# A nanobody interface with a bacterial SCP2 domain-containing protein

The target, a bacterial SCP2 domain-containing protein, has the sequence: MTTKEIFNEMQKRMDGNPAKLAGIKAVYQFDISGADPGIYSVAIADGKGVVSEGTSASADITIAMASNDFADMVEGSLDSITAFMGGKLKVKGDMMLAMQLQSLIK

The starting binder, a nanobody numbered sequentially along its chain, is: EVKLVESGGGLVQPGGSLRLSCAASGRITSSIILGWYRQTPGKQRDLVAGIPYDGRTIYGDSVKGRFTISRDNTKNTVYLQMNSLKPEDTAVYYCAAWDLNEETGTVTVYWGQGTQVTVSS

Co-folded model of the target and the binder:
């Protein structure tokens, strides 16, 4: 899947499970590098998540990953904690939101 | 550089309560987030709760409303109060410390040895 297709899938998952987003108010920015690069933002509030292409000035956290690793993580073949410890996932901003990422992408 | 020692695990009946403690020592800075993860055999470790130095809290979906994380900064100790326990809560519970290197953006996670919690009749 391309990076854009993965974010479309994330949008579908959020639309299909708003209960998982309850109590979350955050803006994630994803800086995807490698073979299929792109920048995407995910804004979550009031039980709703919205994926947008591009940077966000209001991002609370920026996550940087290579496209292949990102695809593996969303698919579930790469554990998010392993990605953090192995340096495949880099964090800038509010690290508490990085801890919450595991729950968000399941 | 950070050492974590869990205690308080054990056997409890459904509906019961347990309190886990984690004593943290070593280089504990205000940038470190303390928390709890749990793991059942054959599965990845799941977030249970996290608490940064400023006292904000996050919880995993399956424990929200039943578990409470708290922190005593004078003792460098984090606690997990577990109420209304269910058989699904059976797992090894690990204390964790998340340390962000702001220059590189990498995260180091320090783990305790784990403490077994078993919920069964």
């Amino acid at each position: 899947m391309t990076t854009k297709e993965i974010f479309n899938e994330m949008q579908k998952r959020m639309d299909g499970n708003p209960a998982k987003l309850a109590g979350i108010k955050a803006v994630y920015q994803f800086d995807i590098s490698g073979a299929d690069p792109g920048i995407y933002s995910v804004a979550i509030a009031d039980g709703k998540g919205v994926v947008s292409e591009g940077t966000s000035a209001s991002a609370d956290i920026t996550i940087a990953m290579a496209s292949n690793d990102f695809a593996d993580m969303v698919e579930g073949s790469l554990d998010s904690i392993t990605a953090f410890m192995g340096g495949k996932l880099k964090v800038k901003g509010d690290m508490m939101l990085a801890m919450q990422l595991q729950s968000l992408i399941k | 550089e950070v050492k974590l020692v869990e205690s308080g695990g054990g056997l409890v009946q459904p509906g019961g309560s347990l309190r886990l403690s984690c004593a943290a020592s070593g280089r504990i800075t205000s940038s470190i987030i303390l928390g709890w993860y749990r793991q059942t055999p054959g599965k990845q470790r799941d977030l249970v709760a996290g608490i940064p130095y400023d006292g904000r809290t996050i919880y995993g979906d399956s424990v929200k409303g039943r578990f409470t994380i708290s922190r005593d900064n004078t003792k460098n100790t984090v606690y997990l109060q577990m109420n209304s326990l269910k058989p699904e809560d059976t797992a090894v519970y690990y204390c964790a410390a998340w340390d962000l290197n702001e220059e590189t953006g990498t995260v180091t996670v320090y783990w305790g040895q784990g403490t077994q919690v078993t919920v069964s009749s």

The site centres on a hydrophobic, helical patch formed by target Phe84, Met95, Met96 and Met99, which binder Ile33, Ile58 and Trp98 cover from the three variable loops (CDRs). To one side, CDR3 meets the target strand carrying Lys90 and Val91, while the binder's framework reaches target Ile81, Gln102 and Lys106.

All structures and binding effects described here come from computation, not measurement. Each trial modifies the running best, which is initially the starting binder.

## Target Phe84 and the methionine patch

In the variant combining p.Pro52Leu and p.Trp98Tyr, the binder's predicted hold on the target is weaker. Binder Pro52 originally rests on target Met96, and Trp98 lies against target Phe84, Met95, Ala98 and Met99. The variant cannot be placed reliably, so its contacts are unknown.

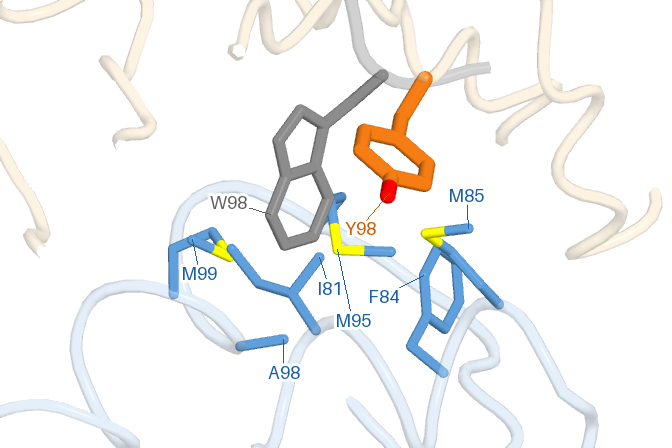
The p.Trp98Tyr site beside target Phe84, Met95 and Met99, with the old side chain gray, the new one orange and target residues blue. Each close-up shows one of several predicted models, with close polar atoms joined by dashes; the description keeps to bonds found in a majority of the models.

Taken alone, p.Trp98Tyr is predicted to reduce binding greatly. Again no dependable pose emerges. Tyrosine remains aromatic, but its hydroxyl may be costly to bury among the nonpolar target side chains that surround the tryptophan.

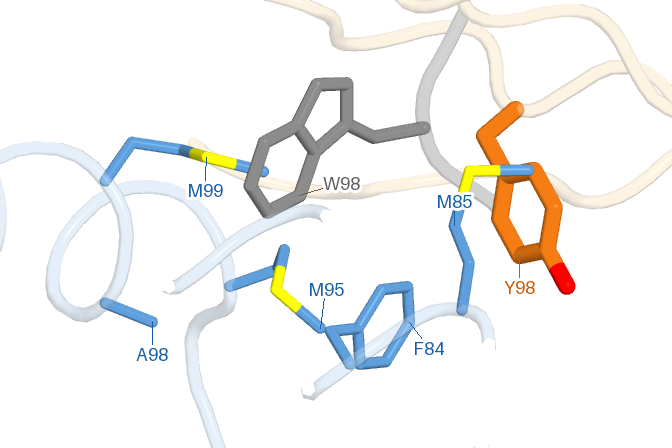
The p.Trp98Tyr substitution with target Phe84, Met95, Ala98 and Met99.

Predicted affinity with p.Arg56Met and p.Ile58Asn is compromised. Binder Arg56 forms a salt bridge with target Asp94, and Ile58 contacts target Met96, Met99 and Gln100. The new arrangement is uncertain, and removing a charge cannot be separated here from placing a polar amide against methionines.

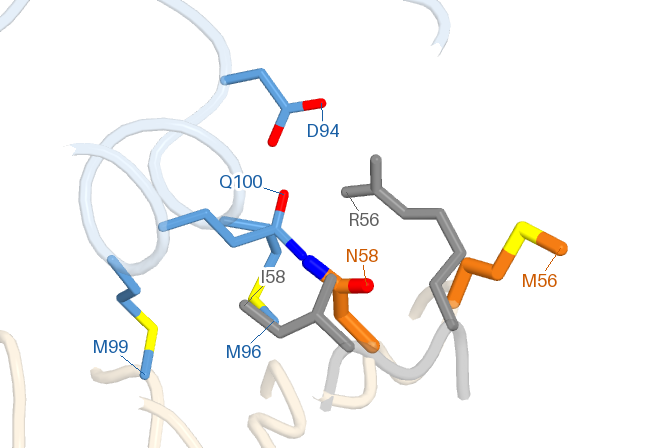
The p.Arg56Met and p.Ile58Asn substitutions with target Asp94, Met96, Met99 and Gln100.

## CDR1 and its neighbouring loops

For the binder carrying p.Ser31Ile and p.Ile33Trp, modelled association is strongly disfavored relative to the running best. Binder Ser31 only grazes target Met95, whereas Ile33 sits against all three methionines of the patch. Tryptophan may overfill that space, although a double substitution without a settled pose cannot establish this.

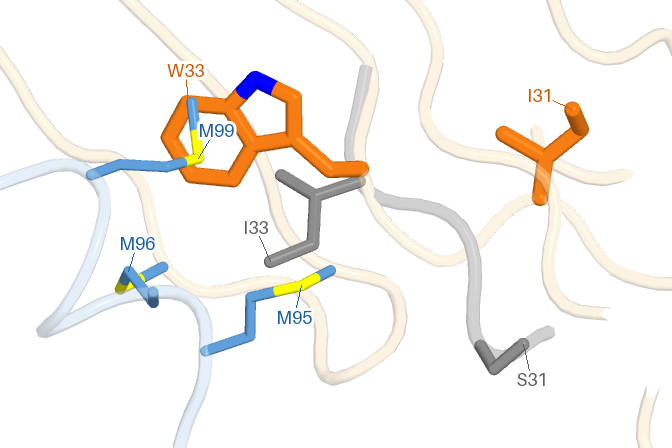
The p.Ser31Ile and p.Ile33Trp variant laid onto the earlier pose, beside target Met95, Met96 and Met99.

Versus the running best, p.Thr57Val with p.Gly105Phe is predicted to bind worse. Binder Thr57 scarcely reaches target Met96, while Gly105 makes a backbone-to-backbone hydrogen bond with target Val91. The variant's placement is unresolved, and either substitution could disturb the shape of its loop.

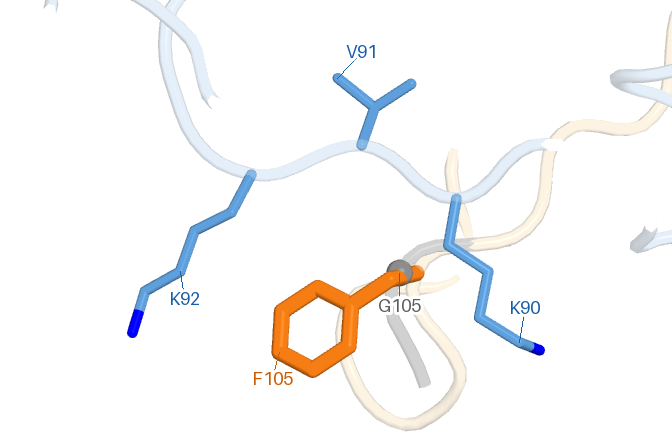
The p.Gly105Phe substitution beside target Lys90, Val91 and Lys92.

Consider p.Ile33Val, which greatly helps predicted binding and becomes the running best. Valine, one carbon smaller, keeps contact with target Met95 and Met99 but gives up Met96. Elsewhere, binder Tyr37 gains contact with target Met99, and binder Asp61 with target Lys20. A smaller hydrophobic side chain plausibly lets the framework settle closer.

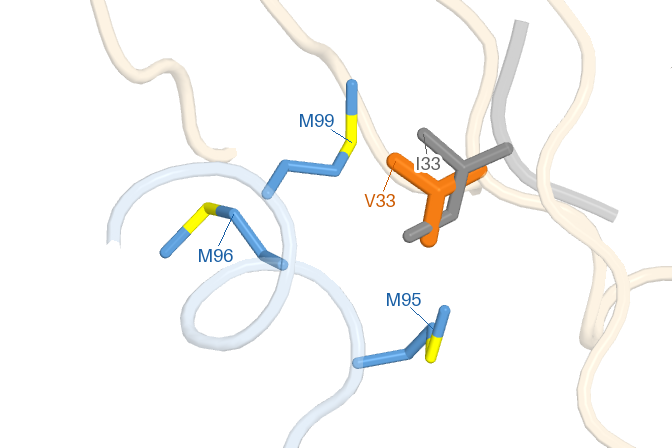
The p.Ile33Val substitution with target Met95, Met96 and Met99.

In the p.Gly35Asp variant, the computed hold on the target is much weaker. Glycine hardly meets target Met99, whereas aspartate presses a carboxylate against it. Binder Tyr37 loses that methionine, and binder Arg45 and Leu47 lose their backbone hydrogen bonds to target Gln102. A charge at this nonpolar surface probably unsettles the neighbouring framework contacts.

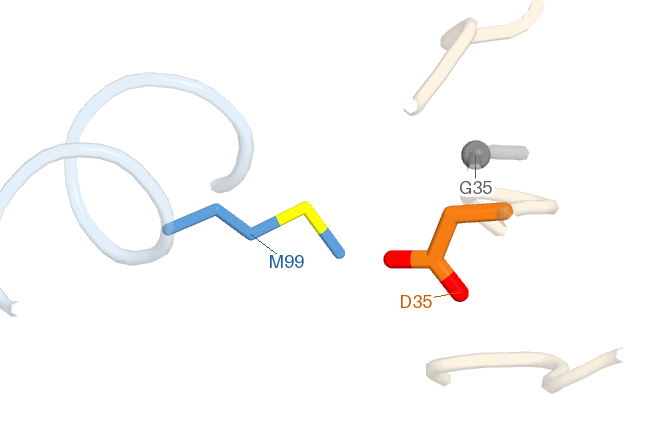
The p.Gly35Asp substitution beside target Met99.

The prediction for p.Arg56Met with p.Trp98Ala is sharply reduced binding. No reliable pose is available, but methionine cannot form the salt bridge to target Asp94, and alanine cannot fill the space between target Phe84, Met95 and Met99. A cavity is a likely cost, though this trial does not isolate it.

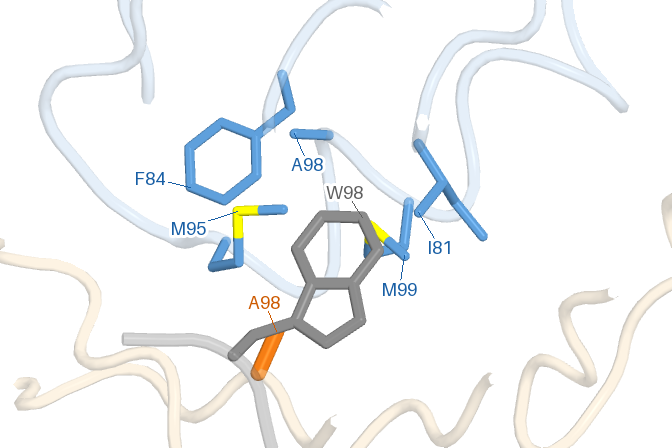
The p.Trp98Ala substitution with target Ile81, Phe84, Met95 and Met99.

Expected affinity with p.Gly35Ala and p.Val109Ala is compromised. Binder residue 35 still only brushes target Met99, and residue 109 still contacts target Met85. However, binder Ile58 loses target Met99 and binder Trp98 loses target Ala98, suggesting that small changes in volume propagate across the patch.

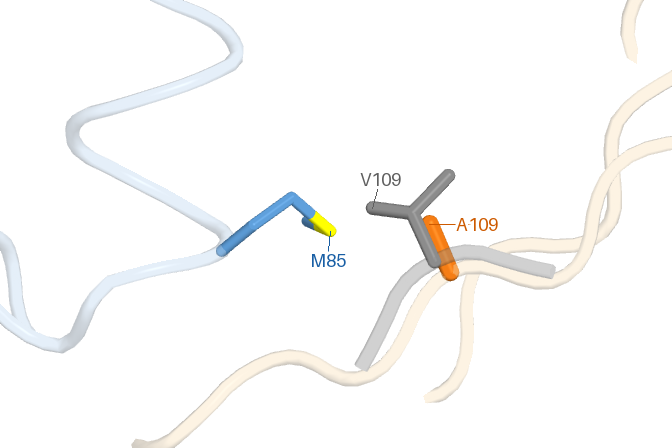
The p.Val109Ala substitution beside target Met85.

## The CDR2 and CDR3 flanks

For the binder carrying p.Arg56Asn, predicted association is about on par with the running best, and the substitution is not carried forward. The salt bridge to target Asp94 disappears and asparagine only skims target Met96, which binder Val33 now contacts. The salt bridge therefore appears dispensable, perhaps because water competes for its charges.

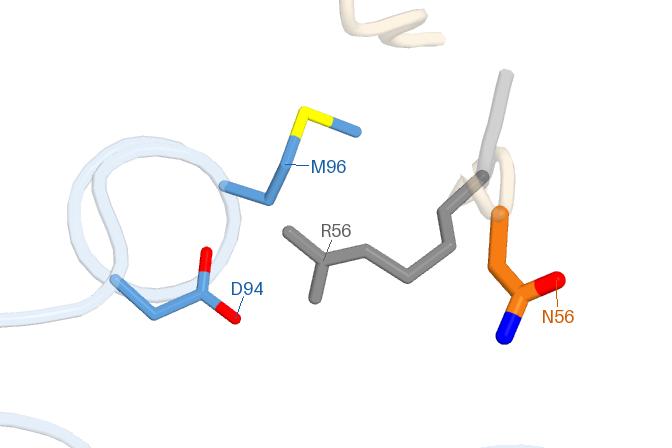
The p.Arg56Asn substitution with target Asp94 and Met96.

Versus the running best, p.Thr57Leu is computed to bind far worse. Threonine has only marginal contact with target Met96, and the leucine variant has no trustworthy placement. The contacts do not explain this loss.

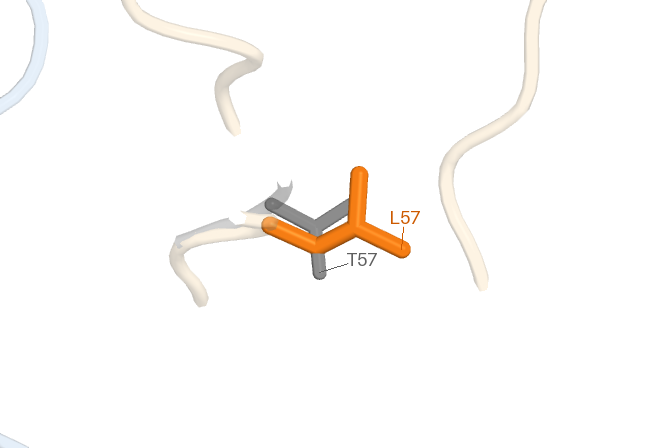
The p.Thr57Leu variant laid onto the earlier pose, with no target residue near enough to draw.

Turning to p.Val107Tyr, the substitution badly hurts predicted binding. Tyrosine retains valine's contacts with target Phe84 and Met95 and hydrogen-bonds to the backbone of target Gly93 and Met95, but loses target Val91. Binder Leu47, Asp61 and Trp98 also lose their links to target Gln102, Lys20 and Ala98, respectively. The larger ring seems to gain local bonds at the expense of the overall fit.

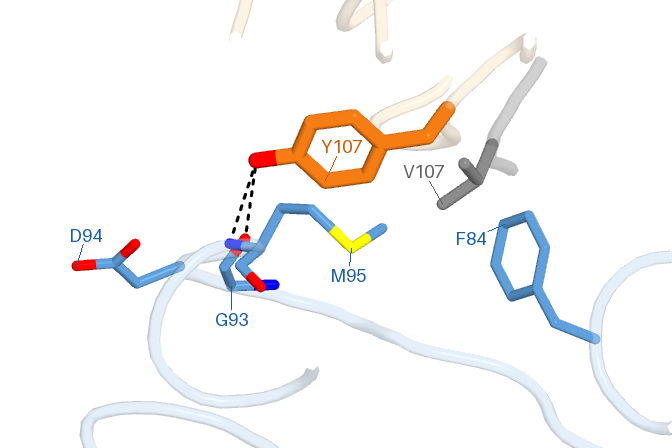
The p.Val107Tyr site with target Phe84, Gly93 and Met95, with the old binder laid onto the new pose.

With p.Arg56Ile and p.Gly105Asp, the binder's modelled hold is much weaker. The original residues bond to target Asp94 and Val91, respectively, and the variant's geometry is uncertain. Since asparagine is tolerated at binder position 56, suspicion falls on replacing the glycine, although isoleucine may carry its own cost.

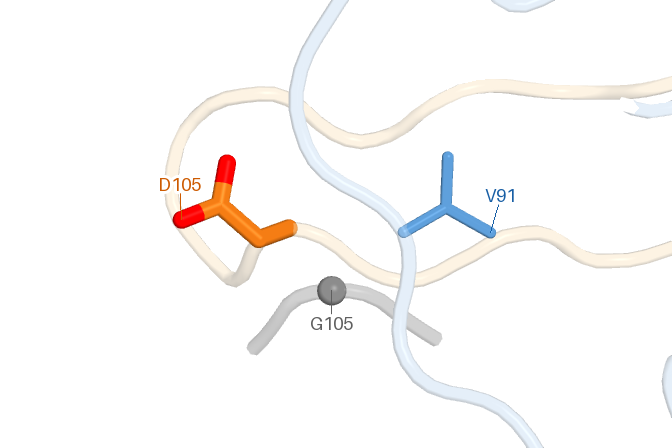
The p.Gly105Asp substitution beside target Val91, with the variant laid onto the earlier pose.

## Target Met96 and the Val91 strand

For p.Val33Tyr, the prediction is greatly reduced binding. Tyrosine reaches target Met96 as well as Met95 and Met99, but binder Val107 loses target Val91. Together with the preference for valine over isoleucine, this suggests that bulk at binder position 33 holds other parts of the interface apart.

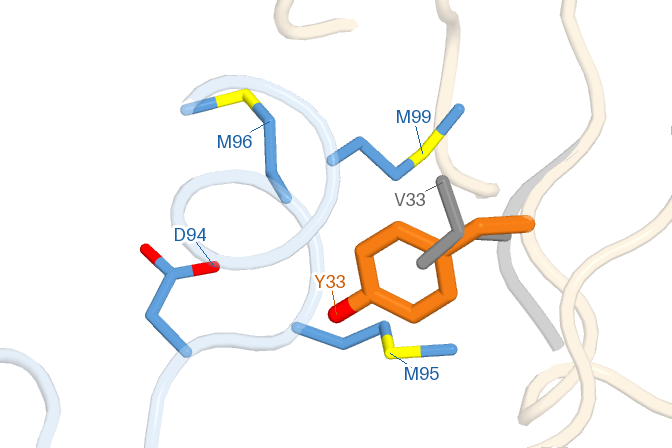
The p.Val33Tyr substitution with target Asp94, Met95, Met96 and Met99.

Computed affinity with p.Thr57Ile and p.Thr104Trp is compromised. Binder Thr104 just grazes target Lys90, whereas tryptophan spreads over target Thr62, Ala64, Lys90, Val91 and Lys92. Meanwhile, binder Ile57 makes no steady contact, and target Met96 exchanges binder Arg56 for Val33. A cost at position 57 could mask a benefit from tryptophan, but neither is isolated.

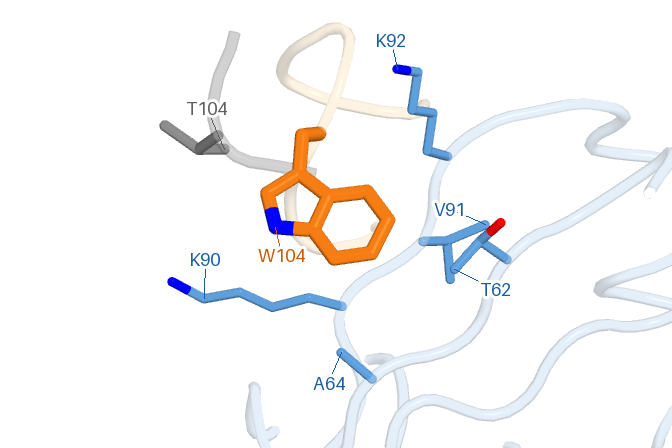
The p.Thr104Trp site with target Thr62, Ala64, Lys90, Val91 and Lys92, with the old binder laid onto the new pose.

For the binder carrying p.Gly105Arg, predicted association is strongly disfavored relative to the running best. No clear pose shows whether the hydrogen bond to target Val91 survives. Every variant replacing this glycine has fared worse, so the backbone pairing may require its flexibility or its lack of a side chain.

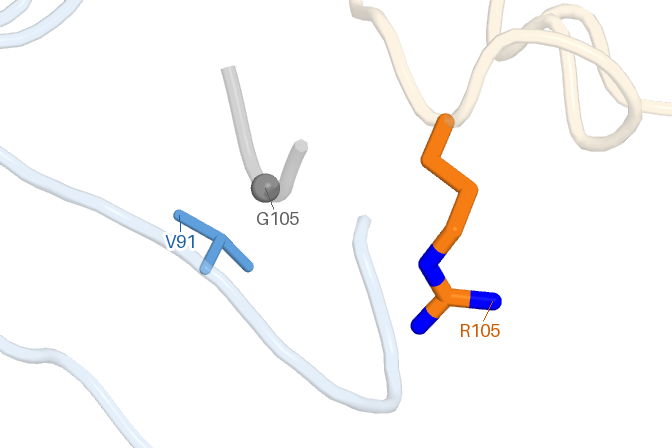
The p.Gly105Arg variant laid onto the earlier pose, beside target Val91.

Versus the running best, p.Arg56Ile with p.Thr57Trp is expected to bind far worse. The salt bridge to target Asp94 is lost, both new side chains merely brush target Met96, and binder Val33 gains contact with it. The neutral p.Arg56Asn shows much the same changes, so the contacts leave this result unexplained.

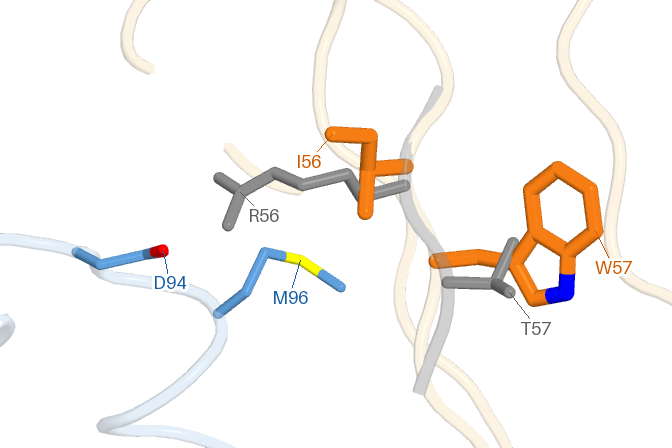
The p.Arg56Ile and p.Thr57Trp substitutions with target Asp94 and Met96.

Consider p.Pro52Ser with p.Trp98Phe, a pair that helps predicted binding and becomes the running best. Serine keeps proline's contact with target Met96, while phenylalanine retains target Phe84, Met95 and Met99 but releases Ala98. Binder Val33 gains target Met96, and binder Gln44 hydrogen-bonds to the backbone of target Gly76. A compact ring without tyrosine's hydroxyl may suit the patch, and serine may relax CDR2, but the credit belongs to the pair.

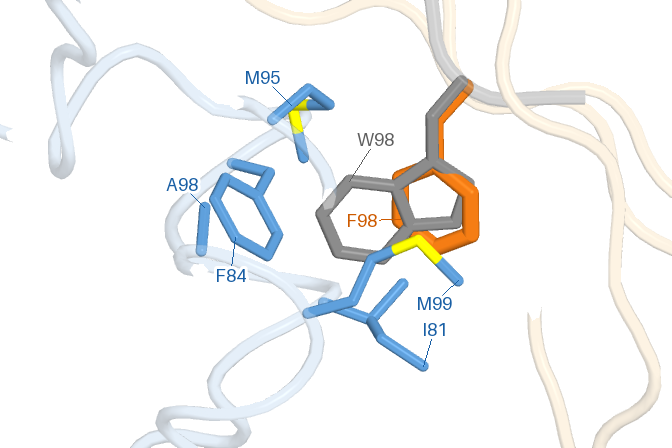
The p.Trp98Phe substitution with target Phe84, Met95, Ala98 and Met99.

## The interface as a whole

The best design carries p.Ile33Val, p.Pro52Ser and p.Trp98Phe and is predicted to bind far better than the start, with a confidently modelled interface.

Its sequence is: EVKLVESGGGLVQPGGSLRLSCAASGRITSSIVLGWYRQTPGKQRDLVAGISYDGRTIYGDSVKGRFTISRDNTKNTVYLQMNSLKPEDTAVYYCAAFDLNEETGTVTVYWGQGTQVTVSS

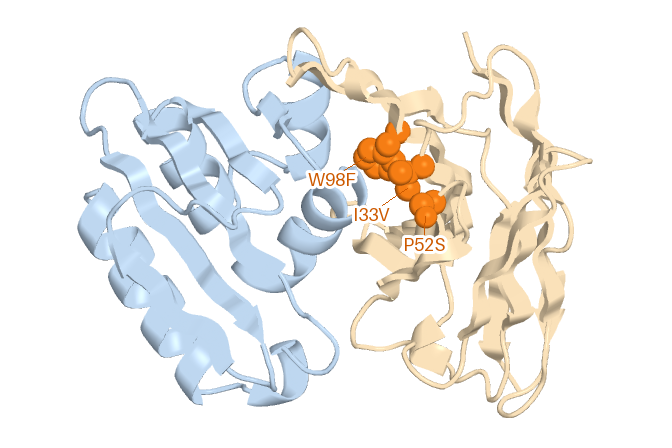
The final complex, with the target pale blue, the binder pale orange and side chains that differ from the start as orange spheres.

The predictions favor compact hydrophobic side chains over the target's methionine patch: valine at binder position 33 and phenylalanine at 98, the latter tested only alongside Ser52. Binder Ile58, Leu100, Val107 and Val109 extend this nonpolar surface. On either side, binder Gly105 pairs with target Val91, and the backbones of binder Arg45 and Leu47 bond to target Gln102. The charge of binder Arg56 appears optional.

The predictions disfavor large rings at binder positions 33 and 107, tyrosine at 98, aspartate at 35, and replacement of Gly105 or Thr57, even though the latter hardly meets the target. Added local contact often accompanies weaker predicted binding, so the favored side chains are those that let the loops and framework seat together.